The target is HisH from Alphaproteobacteria, the subunit of imidazole glycerol phosphate synthase that releases ammonia from glutamine during histidine biosynthesis. Its site combines helices, strands and loops, and the binder is a 91-residue miniprotein that meets it with its third and fourth helices. Every structure and every effect on binding described here is predicted by computation, not measured.

Target sequence: MNKMVITIIECSFGNIFSLKQAFKYWGIKVSITQDKKNILNSDKVVLPGVGAFGDAITEIRNNGLFDTILEFSGKKKPLLGICVGMQLLFDTGNEHGSFKGLGLLKGHVEQIPKKTKEGKKIRLPHIGWESLRKPENIDWNKTLLANIGRNKAVYFAHSFHATSTDAKAVISNIKVGGHNIAAVVQKNHIMGSQFHPEKSGQTGLKIIKNFIDM

Starting binder sequence: HMTPNEIDFRRQQAELFRELREEFGEDGEAAVEEVRAIFAIARAGRIDQAMARLYDFLDDFVDRHPGNGEEYGDEIWSLFMLLLQVLEERQ

Co-folded model of the target and the binder:
């Protein structure tokens, strides 16, 4: 029996132990590497991360991984960015300077508004459980969110968010102070999760299962 | 009346907590206290909260102990998975 290879890209900007355990929950032993050949030969790739957009993309470039990730995405195999890894999928980000991202999704990454729509202060980083909302005219079947119930809560810890210029790529939002914040993005085989599915309970584990089963 | 999984859980918990105290001193005692708190949350039926707190703790613990932290982190994780089986059986 051929064994599916799922690779988590090894970076200094990610705490990946709990993510590894979330895959182990489903009986999947992931590969953890920054070796270009091993990444390109994978069936699926996860780009993890915490921290600032600029620091993360700079490390990816310095380690020679930028072109490797783009080449992998061109193979039309599943690629999942988590937290800052989702943000890096976009055209640009402005955390710790102005930086170009991977450009796999249209849009830019910027700070979450500091005030609610009513003018009250929003404390950043945004930390907590928020309910996943389905945008109008989005079908979750055959996506990362297949069989996920509406309004299931997941765990966020971020100060920056992606604004996609392709509205159909945003398949779920949350509300932060009345603002819509992209929670899950998907365009074909390119996927992103702003929250940490490995830290989001049974809902998060189900989302990981959906990625495994793609 | 205890099931085989509950008996196994209690035995594994006692051994792991002893090892954490022996291996990590005061940080081992702090780890035992945190793991007990996580398990109490799970026993109260708040499984998603317990899982989130566990995974945050494990990332921090493994990061602070690069030598053998992964091995013990995996044991703590496995013990939590066994607890979930025990709790499922009670329903």
């Amino acid at each position: 029996m051929n064994k599916m290879v799922i690779t988590i890209i090894e970076c200094s900007f990610g705490n990946i132990f709990s993510l590894k355990q979330a895959f182990k929950y489903w009986g999947i032993k992931v590969s953890i590497t920054q070796d270009k050949k091993n990444i390109l030969n994978s069936d699926k790739v996860v780009l993890p991360g915490v921290g600032a957009f600029g620091d993360a993309i700079t490390e990816i470039r310095n380690n020679g991984l930028f072109d490797t990730i783009l080449e992998f995405s061109g193979k039309k195999k599943p690629l999942l960015g988590i937290c800052v890894g989702m943000q890096l999928l976009f055209d640009t980000g402005n955390e710790h300077g102005s930086f170009k991202g991977l450009g796999l999704l249209k849009g830019h990454v910027e700070q979450i508004p500091k005030k609610t729509k009513e003018g009250k202060k929003i404390r950043l980083p945004h930390i907590g459980w928020e309910s996943l909302r389905k945008p109008e005219n989005i079908d979750w079947n055959k996506t990362l969110l297949a069989n996920i119930g509406r309004n299931k809560a997941v765990y966020f810890a971020h100060s920056f968010h992606a604004t996609s210029t392709d509205a159909k790529a945003v398949i779920s939002n949350i509300k932060v102070g009345g603002h819509n914040i992209a929670a899950v993005v998907q365009k074909n085989h390119i996927m992103g999760s702003q929250f940490h599915p490995e830290k989001s309970g049974q809902t998060g584990l189900k989302i990981i299962k959906n990625f495994i089963d793609m | 009346h205890m099931t085989p999984n509950e008996i196994d859980f209690r035995r594994q918990q006692a051994e792991l907590f002893r090892e954490l105290r022996e291996e990590f001193g005061e940080d081992g005692e702090a780890a035992v206290e945190e793991v007990r708190a996580i398990f109490a949350i799970a026993r109260a039926g708040r499984i998603d909260q317990a899982m989130a707190r566990l995974y945050d703790f494990l990332d921090d613990f493994v990061d602070r102990h690069p030598g053998n932290g992964e091995e013990y982190g995996d044991e703590i994780w496995s013990l939590f998975m066994l607890l979930l089986q025990v709790l499922e059986e009670r329903q």

On the target, the site includes a helical stretch from F17 to Y25, the loop residue N15 just before it, W129 on a strand, and a segment from E198 to L205 that runs from a loop into a helix. Each trial alters the working design, meaning the best binder so far, which at first is the starting sequence.

What does Y55W+E70N, with one substitution in each of the binder's contact helices, do to the starting design? Predicted binding is much weaker. The binder's Y55 lies against the target's S18, A22 and E198, while its E70 touches F17 and forms a salt bridge with K20. The variant cannot be placed reliably, so its contacts are unknown. Tryptophan may be too bulky, and asparagine lacks the charge to pair with lysine, but their effects cannot be separated. Neither is kept.

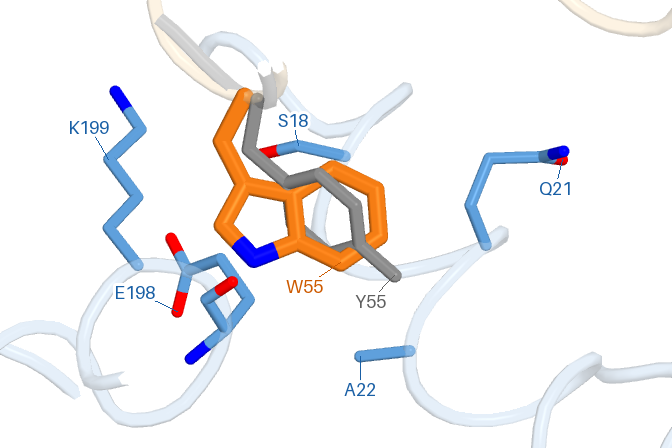
Y55W on the earlier design's pose near target S18, Q21, A22, E198 and K199, with the old side chain gray, the new one orange and target residues blue. Each close-up shows one of several predicted models, with close polar atoms joined by dashes; the text counts only contacts that most of the models share.

How does the binder respond to I47L+M81I, in helices 3 and 4 respectively? Predicted affinity increases. I47 has no consistent contact with the target, whereas leucine there just grazes Q202. Isoleucine at 81 rests against the target's Y25, as methionine did, and the binder's Y55 gains a contact with Q21. A branched, less flexible side chain may suit the face of the Y25 ring, though neither substitution can be credited alone. Both enter the working design.

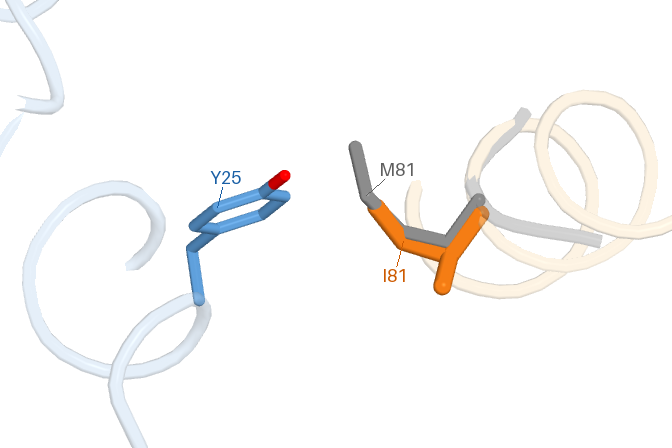
M81I beside the target's Y25.

What follows from V62A+D74L, in helices 3 and 4? The predicted effect is strongly negative. The binder's V62 touches the target's F17, and D74 makes a hydrogen bond to Q21 and a salt bridge with K24. No dependable binding arrangement emerges for the variant. Alanine offers the aromatic ring less surface, and leucine can make neither polar interaction, so either could be responsible. The working design is unchanged.

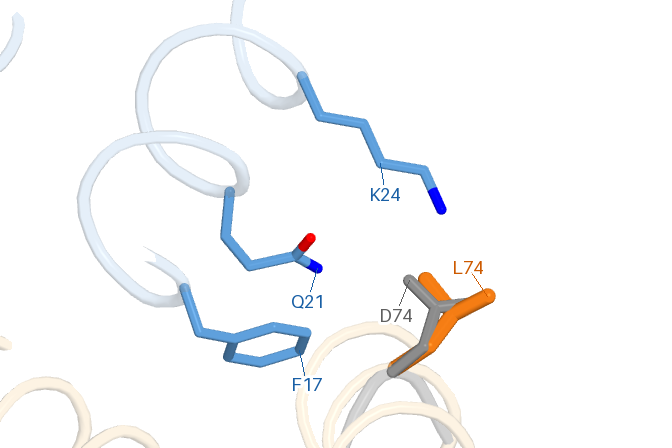
D74L overlaid on the earlier design's pose, with target F17, Q21 and K24.

How does A52Q+Y55T, about a turn apart on helix 3, affect the design? Predicted affinity decreases sharply. The binder's A52 sits against the target's W129, and Y55 spans S18, Q21, A22 and E198. The variant's position on the target is too uncertain to describe. Glutamine would bring a polar amide to an aromatic surface, while threonine is short and a poor helix former. Either might matter, and the pair is discarded.

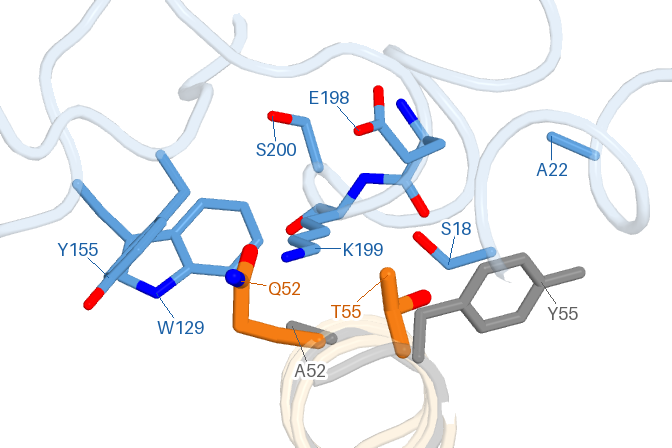
A52Q+Y55T on the earlier design's pose, among target S18, A22, W129, Y155, E198, K199 and S200.

What happens with L58A, further along helix 3? Predicted binding is far weaker. The binder's L58 lies against the target's F17, and with alanine in its place there is no trustworthy model of the complex. Because this is a lone substitution, the loss belongs to position 58. Trimming leucine to a methyl group probably removes hydrophobic cover from F17, and it may also loosen the binder's own packing. Leucine stays.

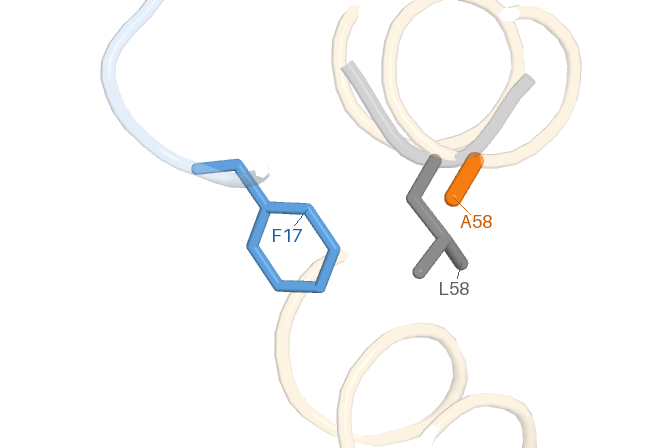
L58A next to the target's F17.

What is the effect of Y55M in helix 3? It is predicted to be beneficial. Of the tyrosine's target partners, S18, Q21, A22 and E198, methionine retains only S18 in this model. The binder also loses contacts from M51 to the target's Q202 and from W77 to K24, so the contacts do not explain the gain. Perhaps a slim, flexible side chain fits more comfortably than a rigid ring, which would also be consistent with the poor showing of the variants carrying tryptophan or short, branched threonine. M55 joins the working design.

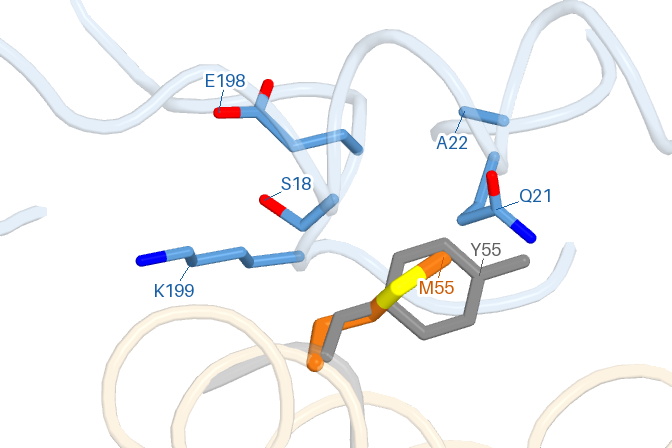
Y55M with the target's S18, Q21, A22, E198 and K199.

What comes of A52L, also in helix 3? Predicted binding is stronger. Alanine reaches only the target's W129, while leucine keeps that contact and extends to Y155 and K199. Aromatic rings and the hydrocarbon stem of a lysine make good surroundings for an aliphatic side chain, so leucine probably fills space that alanine leaves open. The earlier glutamine variant suggests that size may not be enough, although it also altered position 55. L52 is carried forward.

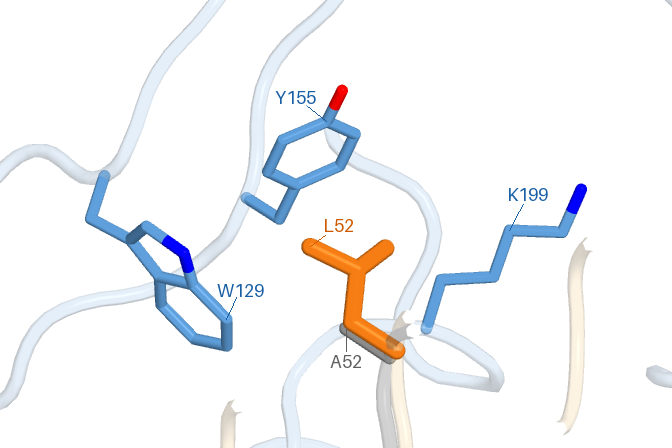
A52L beside the target's W129, Y155 and K199.

How does G73A+D74E, at neighboring positions in helix 4, fare? Predicted affinity decreases. The binder's G73 only skims the target's F17, and alanine makes fuller contact with it. D74, which in the working design also touches F17, bonds to Q21 and K24, but glutamate keeps only the F17 contact. The charge is the same, so the longer side chain may put it in the wrong place, or the new methyl group may shift the helix. Neither substitution is adopted.

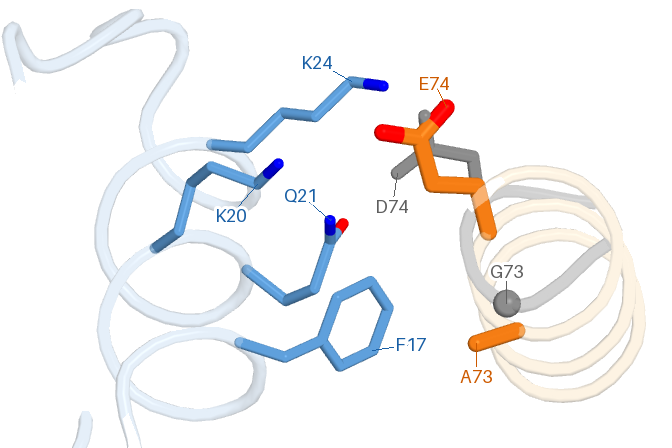
G73A+D74E with the target's F17, K20, Q21 and K24.

What does D48G+D59M do to helix 3? It is predicted to be highly deleterious. The binder's D48 touches the target's W129 and G201 and hydrogen-bonds to the backbone of Q202. D59 touches N15 and S18, hydrogen-bonds to the backbone of F17 and S18 and to the S18 side chain, and forms a salt bridge with K199. The variant has no well-defined placement. Carboxylates suit the exposed backbone NH groups at the start of a helix, and both aspartates appear to use such spots on the target. Glycine and methionine cannot take over that role, but the blame cannot be divided. Both aspartates remain.

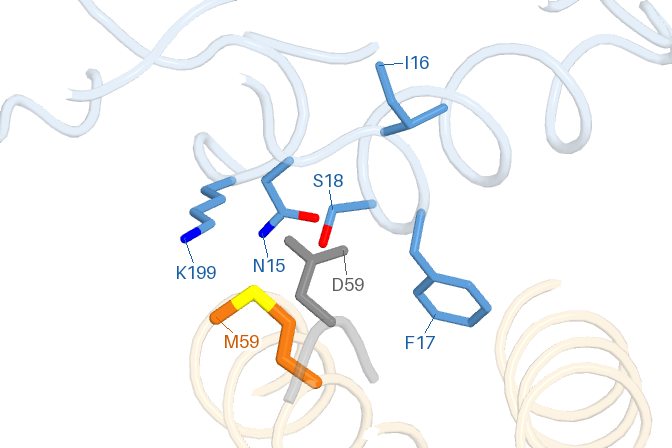
D59M with the target's N15, I16, F17, S18 and K199.

What about G73A on its own? Predicted binding is much weaker. Once more, glycine's faint contact with the target's F17 becomes a fuller one with alanine, a reminder that more contact need not help. The methyl group may crowd the ring and prevent helix 4 from settling close to it. The loss is larger than with G73A+D74E, so that earlier result cannot be taken as evidence against glutamate, which may even compensate in part. The working design keeps G73.

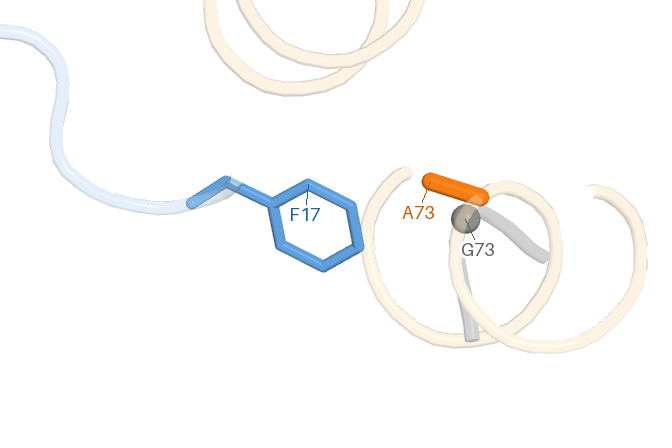
G73A beside the target's F17.

What is the result of R46E, in the binder loop leading into helix 3? It is predicted to be neutral. Neither arginine nor glutamate makes a lasting contact with the target. Reversing the charge probably matters little because the position lies outside the interface. R46 is retained.

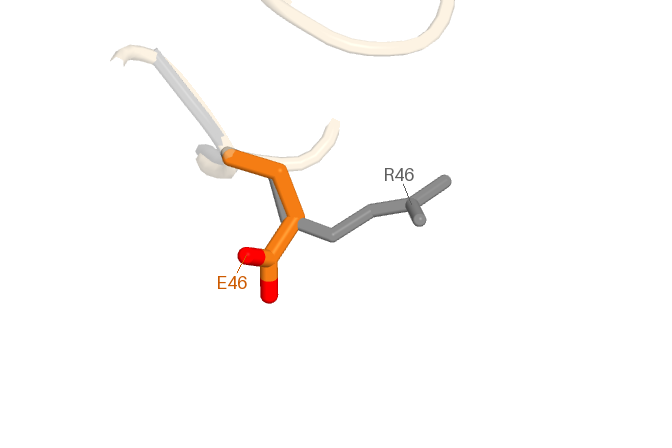
R46E, with no target residue near enough to be drawn.

How does helix 4 take E70R+D74N? The predicted effect is negative, and large. Both original binder residues touch the target's F17. E70 also pairs with K20, and D74 with K24 while hydrogen-bonding to Q21. The variant cannot be positioned with any certainty. Arginine would put a positive charge near one lysine and asparagine would remove a negative charge near the other, so lost electrostatic attraction is a plausible cause, though neither substitution is isolated. The pair is dropped.

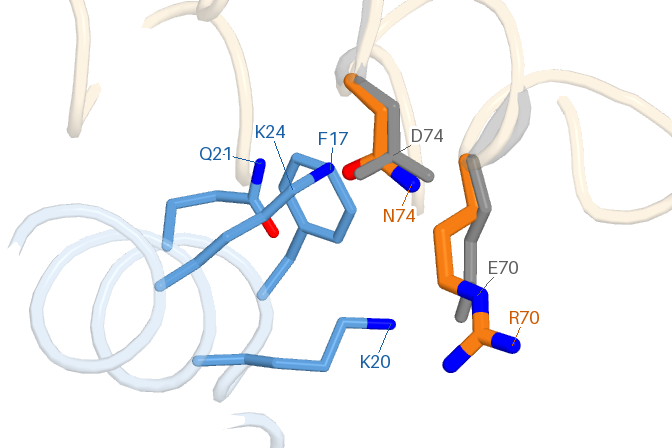
E70R+D74N superimposed on the earlier design's pose, with target F17, K20, Q21 and K24.

What does E70Y do in the same helix? Predicted affinity falls steeply. Tyrosine touches the target's F17 and K20, but the salt bridge that glutamate makes with K20 is gone. An aromatic contact apparently cannot replace the charge pair. This reading also fits the variants with asparagine or arginine at 70, neither of which supplies a negative charge there. E70 stays.

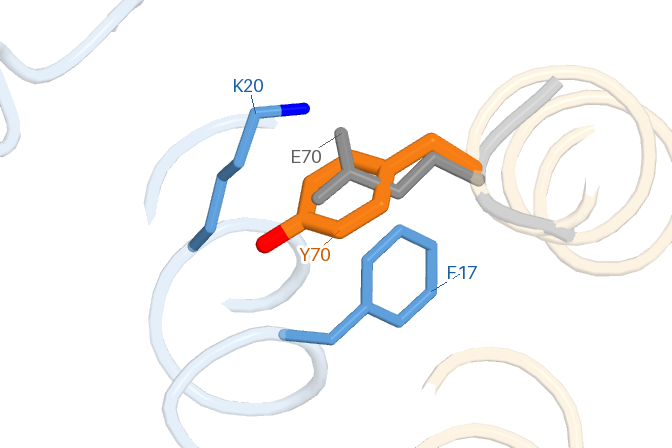
E70Y beside the target's F17 and K20.

What follows from D59W+L84I, in helices 3 and 4? Predicted binding is far weaker. Tryptophan at 59 touches only the target's N15, giving up the hydrogen bonds to F17 and S18 and the salt bridge with K199. Position 84 just brushes Y25 with either side chain. Elsewhere, the binder's L47 gains contact with Q202, and M55 gains a backbone hydrogen bond to S18 but loses contact with K199. The missing aspartate is the likelier cause, in line with the D59M variant, although D59 is not changed alone in either. The working design stands.

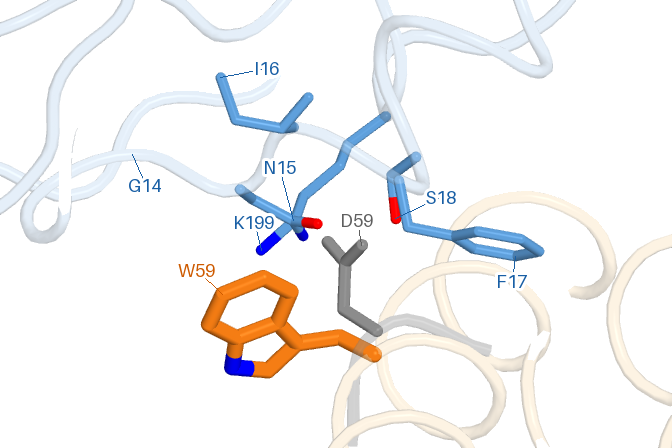
D59W with the target's G14, N15, I16, F17, S18 and K199.

How does L52Q+D74R, also spanning helices 3 and 4, turn out? It is predicted to be strongly deleterious. The binder adopts a different pose. Position 52 leaves the target's W129, Y155 and K199, with glutamine only grazing Y25, while position 74 leaves F17, Q21 and K24, with arginine lying against W129 and A153. A polar group at the aromatic patch and a positive charge near K24 could each disfavor the original arrangement. Neither substitution is kept.

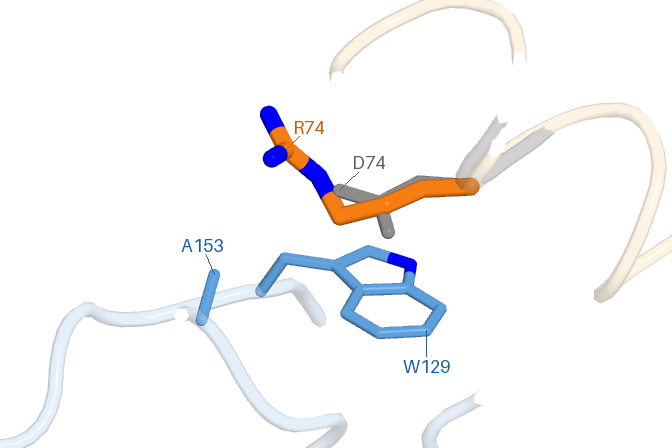
D74R near the target's W129 and A153, with the old binder laid onto the new pose.

The best design overall carries I47L+A52L+Y55M+M81I. Its predicted binding is much stronger than that of the starting design, and its interface is modelled with confidence.

Final binder sequence: HMTPNEIDFRRQQAELFRELREEFGEDGEAAVEEVRAIFAIARAGRLDQAMLRLMDFLDDFVDRHPGNGEEYGDEIWSLFILLLQVLEERQ

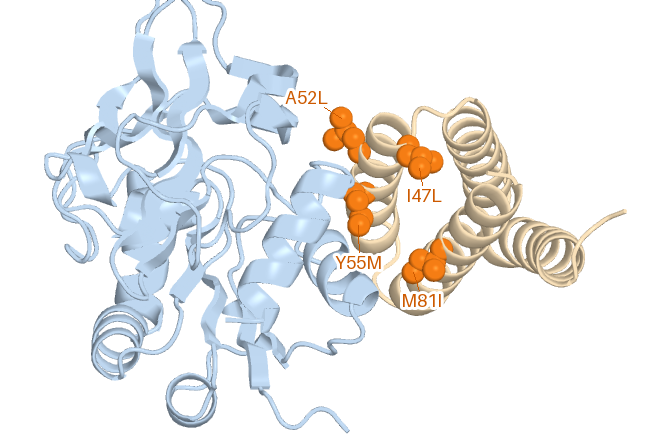
The whole final complex, with the target pale blue, the binder pale orange and the side chains that differ from the start as orange spheres.

For this target, the predictions favor hydrophobic side chains of well-matched size on the binder. Leucine suits position 52, against the target's W129, Y155 and K199. Methionine is preferred to tyrosine at 55, where in the final model it touches S18, A22 and K199. The target's F17 is best served by leucine at 58 and glycine at 73, with V62 alongside. The binder's W77 and I81 cover Y25, and M51 meets G201 and L205, although W77 and M51 are never varied and I81 is supported only together with L47.

The predictions also favor acidic binder residues facing the target's lysines and exposed backbone. The clearest case is E70, opposite K20. Trials with paired substitutions support D59 at F17, S18 and K199, D74 at Q21 and K24, and D48 at Q202, while D56 adds an untested salt bridge with K199. What they suggest avoiding is replacing these acids with neutral or positive side chains, shrinking L58, adding even a methyl group at 73, or putting a polar side chain such as glutamine at 52.